# Reading the interface between a minibinder and a phage family protein

The starting design is a 64-residue minibinder that lays a helix and part of its sheet against the strands and loops of a phage family protein. All structures and binding effects here are inferred by computation, not observed.

Target: MLFILNKERNIKMTKPVTEQELAEKAVAPRVTKADIDALMARVTYTVEQRPGGTTSTFVHAFLDGKFFLATGFSACVNAENFNADIGERMARGNAEKHAENKLWELEGYRLFTAQVQQNEKYCSDERPCVNCFADQGKCLDSPI

Starting design: GRREVIEVEVTPEELPAVIRAYLERVREHAPDAIVYSNDPDAPFSAKVVWLGDRYRLILTLDVN

Predicted structure:
């Protein structure tokens, strides 16, 4: 059953969601495509072709040339079909797609942890921090 | 069909031998195949993770 084929009649009652509409509906901070595009502009790639004479190609994606994001891989089983340009383009495309997906996940986690840290600054007399009184007004939570 | 999954950590020096062995296994089932990374629905795929000094490889093979 292809529910996609029925999608056209239902879609006439709904329109594609735009980034602008999402921003207008947001109740809390969220990761946007623009945020990810900015990060992707900082991604660089290294290529390793034919390690040990294999028909394989590896493309590695790094953020700022240091933080590993992903590796793309391609290889031909039949050496007669090997094409270095095609192999590199396929591996590069895979590396880029996987790096972007990784950045969505990492940025989402970063935003979540920032919100949790902001909420944790809220100590009260009913729920004091464990080490609040040990360091003259400095809240020092120890591992419990 | 049956999916075989091989997970191994290799140094850069060991990498070509493992890739060669994997491609020979794929050749037994699909002699003209092209293998790409991180396609969980493909009959043959290789996931590569750099660990700073070595690679973790996750190699899949559908043996139908």
């Amino acid at each position: 059953m292809l529910f996609i084929l029925n999608k056209e009649r239902n879609i006439k009652m709904t329109k594609p969601v735009t980034e602008q509409e999402l921003a207008e509906k947001a109740v809390a901070p969220r990761v946007t495509k623009a945020d990810i595009d900015a990060l992707m502009a900082r991604v660089t790639y290294t290529v390793e072709q034919r390690p040990g004479g294999t028909t394989s190609t590896f493309v590695h994606a790094f953020l700022d040339g240091k933080f590993f994001l992903a590796t793309g891989f391609s290889a031909c089983v039949n050496a007669e079909n090997f094409n270095a340009d095609i192999g590199e383009r396929m591996a590069r495309g895979n590396a880029e797609k996987h790096a972007e997906n990784k950045l969505w996940e990492l940025e989402g986690y970063r935003l979540f942890t920032a919100q949790v840290q902001q909420n944790e600054k809220y100590c009260s007399d009913e729920r004091p921090c464990v080490n609040c009184f040990a360091d003259q007004g400095k809240c020092l939570d120890s591992p419990i | 069909g049956r999916r075989e999954v091989i997970e191994v950590e290799v140094t850069p020096e060991e990498l070509p031998a493992v890739i060669r062995a994997y491609l020979e296994r794929v050749r037994e089932h699909a002699p003209d195949a092209i293998v790409y990374s991180n396609d969980p629905d493909a009959p043959f795929s290789a996931k590569v993770v750099w660990l700073g000094d070595r690679y973790r490889l996750i190699l899949t093979l559908d043996v139908n």

The binder's helix runs from target F58 to V77, while its second strand pairs with the target backbone at F73 and A75. Each step mutates the reference, the best design so far.

## The helix and the paired strand

What happens with L to W at position 15, which rests on target F58, and A to G at 33, whose backbone bonds to target V77? The design ranks lower, with no reliable placement. Tryptophan may crowd the site, or glycine may loosen the loop.

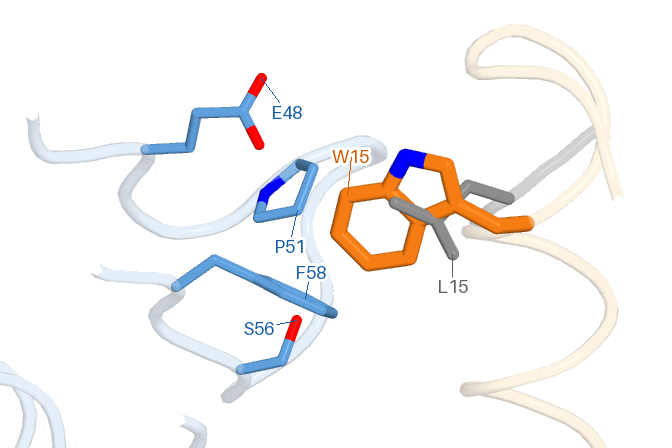
L to W at 15 near target P51 and F58, with the old side chain gray, the new one orange and target residues blue. Each close-up shows one of several predicted models, with close polar atoms joined by dashes; a bond that most other predictions lack is treated as absent in the text.

How about I to Y at 34, which grazes target A75 and C76, with Y to E at 36, which lies against target S74 and M90? Computed binding is about level, and the reference stays. Binder Y34 reaches target I86 and M90, and binder E36 bonds to target N94, but losses elsewhere may cancel these gains.

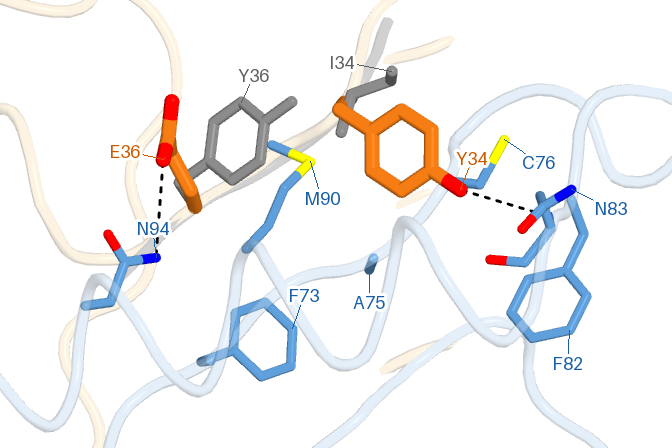
I to Y at 34 and Y to E at 36, near target C76, M90 and N94.

What follows from P to S at 16, against target P51 and G52, and V to I at 26, against target V77? The modelled interface deteriorates. Isoleucine keeps its partner, but serine only skims the target loop, suggesting that proline's ring fits there better.

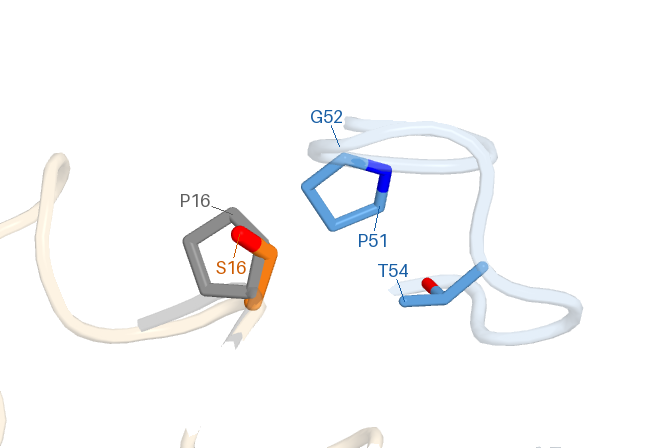
P to S at 16, beside target P51, G52 and T54.

## The sheet and the loop after the helix

What if I to Q at 34, lightly touching target A75 and C76, accompanies W to R at 50, resting on target F68? The pair ranks higher and becomes the reference. Glutamine settles against target C76, arginine retains the F68 contact, and binder Y55 gains a hydrogen bond to target E48. Long polar side chains may suit these margins, though neither mutation is tested alone.

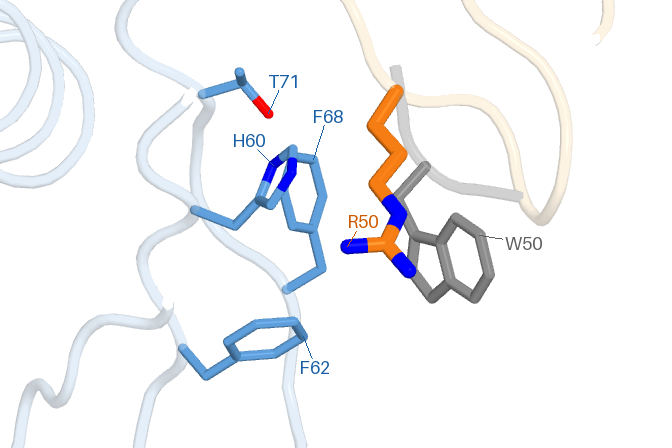
W to R at 50, among target H60, F62 and F68.

How does the design take V to F at 26, against target V77, and P to R at 31, brushing target V77 and N78? Computed binding goes down sharply, and no dependable arrangement emerges. The ring may be too bulky, or the loop may need proline's stiffness.

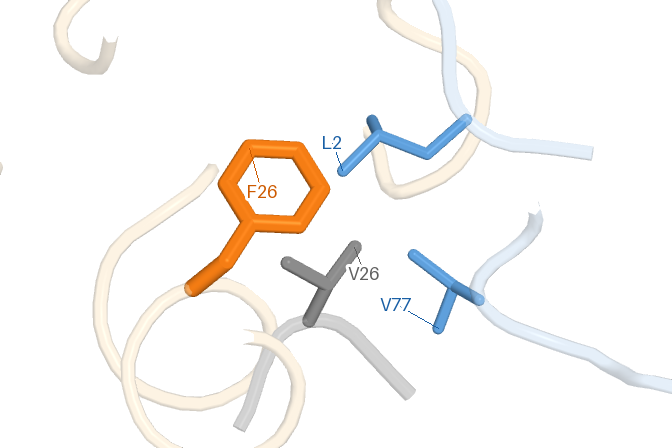
V to F at 26, near target L2 and V77.

And A to G at 30, just reaching target V77, with Q to L at 34, against target C76? This step ranks far lower. Leucine keeps that contact, glycine has no stable partner, and binder S37 leaves target G72. Such small changes hardly explain the drop; added loop flexibility might contribute.

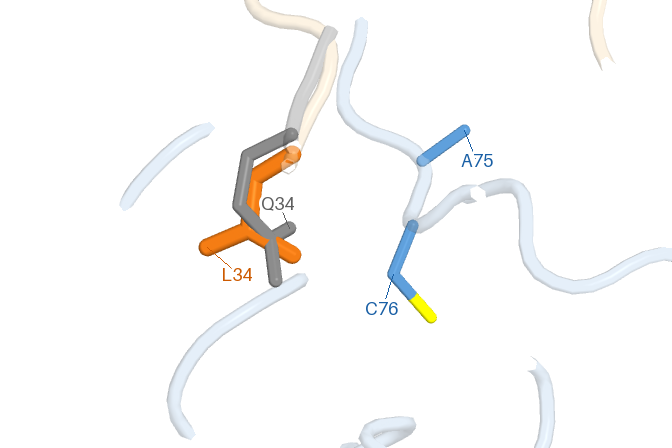
Q to L at 34, beside target A75 and C76.

## The helix's first turns and the second strand

What comes of P to N at 16, beside target P51 and G52, and V to L at 35, which touches target F73 and pairs with target A75? The variant underperforms in silico. Asparagine bonds to the target's R50, but the backbone bonds to target A75 and V77 vanish. The lost pairing probably outweighs the new contacts.

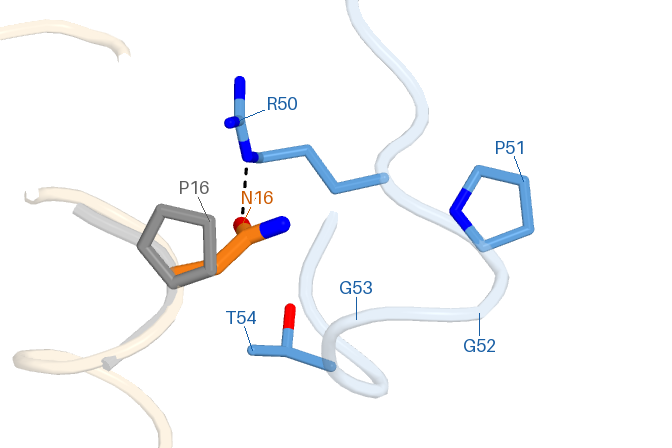
P to N at 16, along the target loop from R50 to T54.

What about L to Q at 15, on target F58, S to R at 37, hydrogen-bonded to target F73, and D to H at 62, which has no lasting contact? Together they are expected to reduce affinity greatly. The binder's position becomes uncertain; perhaps arginine cannot fit where serine does, while glutamine weakens a nonpolar contact.

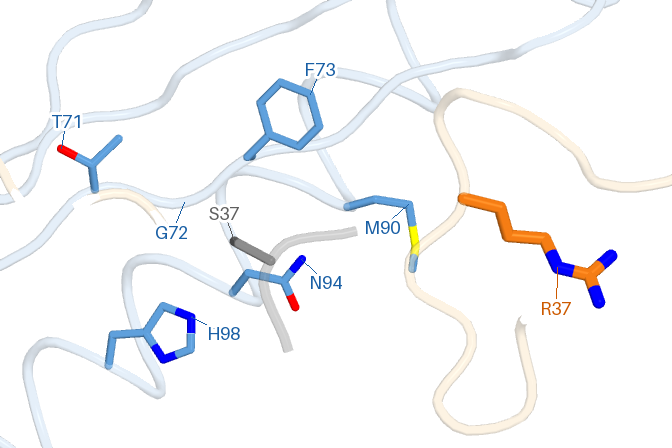
S to R at 37, overlaid on the reference's pose near target F73, M90 and N94.

Where do V to T at 35, contacting target F73 and A75, and R to S at 50, against target F68, lead? The modelled interface deteriorates badly. Serine still meets its partner, but the binder shifts and loses backbone bonds to target A75 and V77. Threonine resembles valine in shape, so its hydroxyl may be unwelcome here.

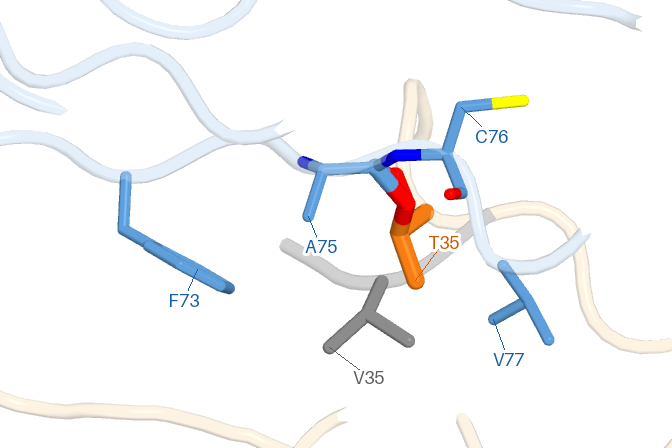
V to T at 35, near target F73, A75 and V77.

## The nonpolar face and its neighbors

What is the effect of L to I at 23, on target A75, with A to N at 30, at the fringe of target V77? The design ranks lower. Isoleucine touches both target residues, but the binder moves and its A33 loses the backbone bond to V77. Branching close to the backbone may alter how the helix sits.

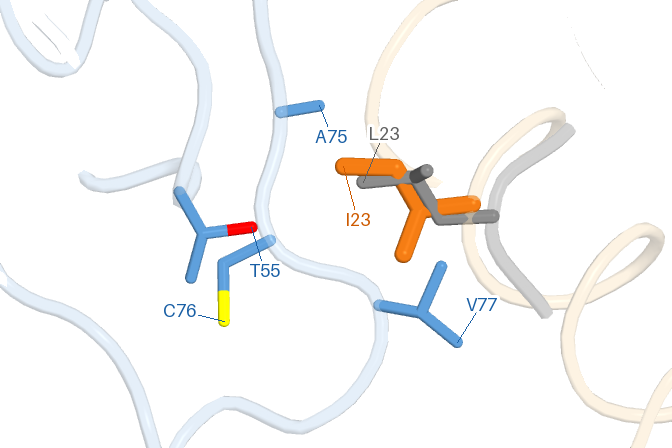
L to I at 23, beside target A75 and V77.

How do P to I at 31, grazing target V77 and N78, A to F at 33, paired with target V77, and V to S at 48, against target F58, T71 and F73, fare? They underperform severely in silico, yielding no trustworthy complex. Serine plausibly leaves the aromatic patch poorly covered, though either loop mutation could also matter.

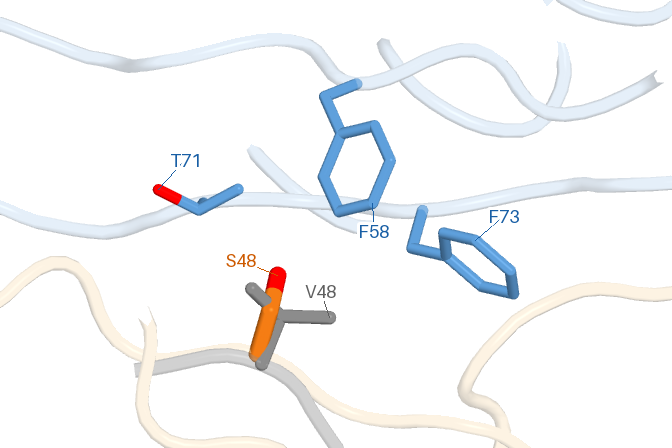
V to S at 48, facing target F58, T71 and F73.

What happens with I to E at 19, against target T54, S56 and F58, R to L at 20, bonded to target G52, and R to E at 50, on target F68? Computed binding falls steeply, and the placement is unresolved. Burying a charge at 19 is probably costly, and leucine's side chain cannot replace arginine's hydrogen bond.

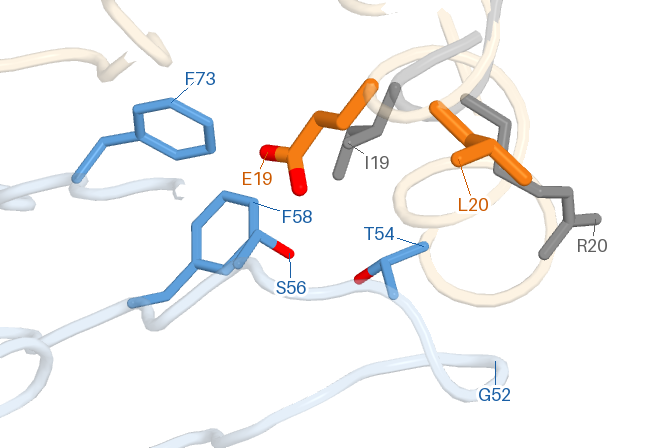
I to E at 19 and R to L at 20, overlaid on the reference's pose near target G52, T54 and F58.

And R to K at 2, without a regular partner, L to K at 23, on target A75, and D to S at 32, bonded to target N78? This combination ranks far lower and finds no convincing fit. A charged lysine against nonpolar surface is one likely cause.

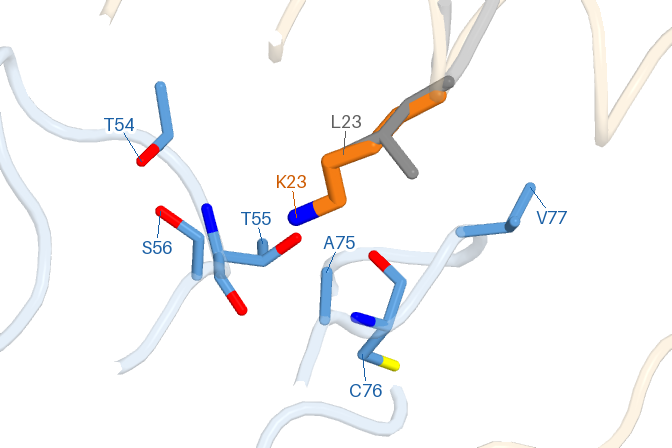
L to K at 23, overlaid on the reference's pose near target T55, A75 and V77.

What of P to A at 16, against target P51 and G52, with Y to P at 36, against target S74 and M90? Predicted affinity drops heavily, leaving no clear binding mode. Proline lacks a backbone amide hydrogen and restricts the chain, so it may disrupt the pairing strand.

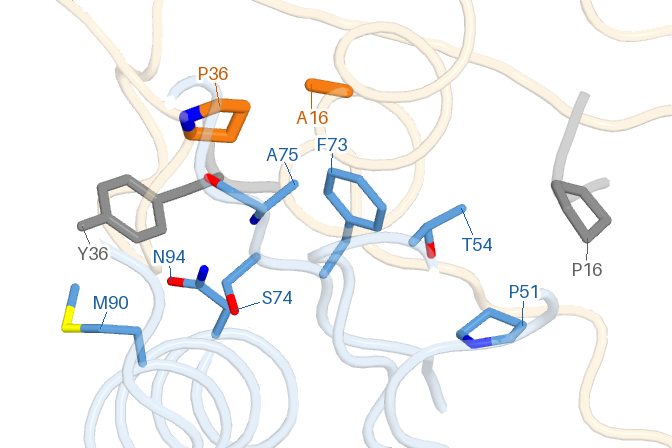
Y to P at 36 and P to A at 16, overlaid on the reference's pose near target P51, S74 and M90.

## The helix and the approach to the third strand

What results from V to A at 26, against target V77, plus F to G at 44 and S to G at 45, neither in steady contact? The design ranks far higher and becomes the reference. Alanine still touches target V77, and the glycines remain unengaged. The backbone bond to target V77 passes from binder A33 to Q34, while binder L23 gains target V77 and binder V35 gains target M90. A smaller side chain and a freer loop may let the strand slide into a better register, but no mutation can be credited alone.

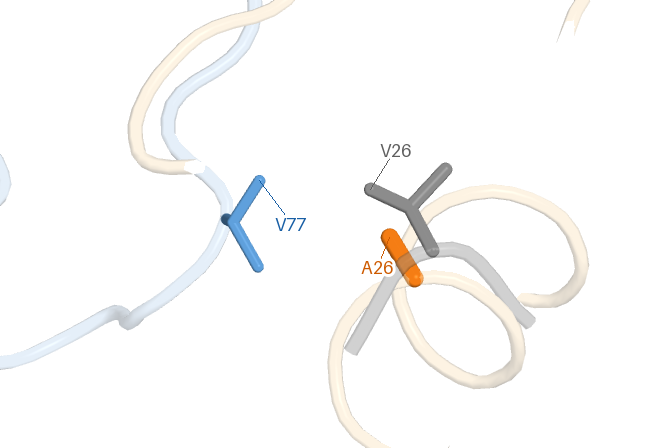
V to A at 26, beside target V77.

How does this reference respond to L to W at 23, on target A75 and V77, D to E at 41, salt-bridged to target K97, and A to F at 46, on target F73? Computed binding goes down markedly, with no credible placement. Two large rings may overfill a closely fitted face.

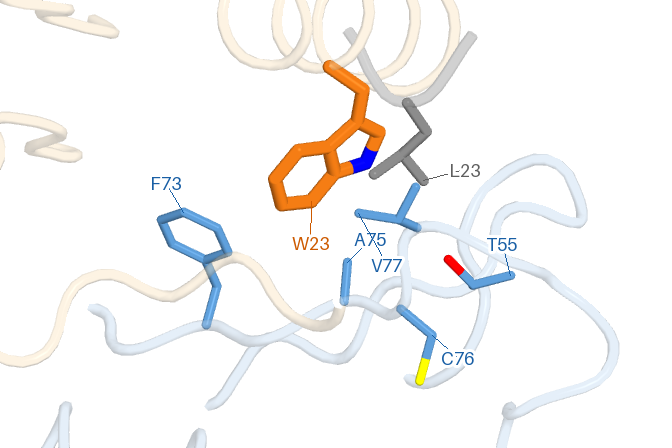
L to W at 23, near target F73, A75 and V77.

## The whole interface

The best design ranks far above the start and carries V to A at 26, I to Q at 34, F to G at 44, S to G at 45 and W to R at 50.

Its sequence: GRREVIEVEVTPEELPAVIRAYLERAREHAPDAQVYSNDPDAPGGAKVVRLGDRYRLILTLDVN

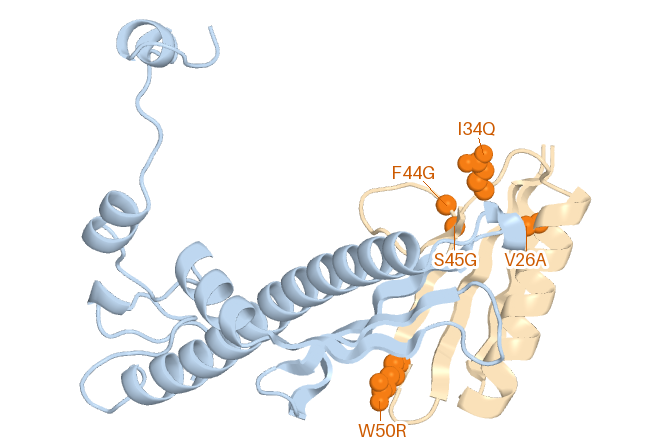
The final complex, with the target pale blue, the binder pale orange and side chains that differ from the start as orange spheres.

What does this target want? The predictions favor modest nonpolar side chains at binder positions 15, 19, 23, 46 and 48, covering target F58, F73, A75 and V77, with binder P16 and R20 at the loop around target G52. They also favor backbone pairing from binder Q34, Y36 and N38 to target V77, A75 and F73, and aspartates at binder 39 and 41 beside target K97.

Alanine at 26 with glycines at 44 and 45 is favored as one set, and glutamine at 34 with arginine at 50 as another. The predictions argue against bulky rings or charges in the nonpolar face, proline in the pairing strand, and glycine at 30 or 33, although each warning comes from mutations made in combination.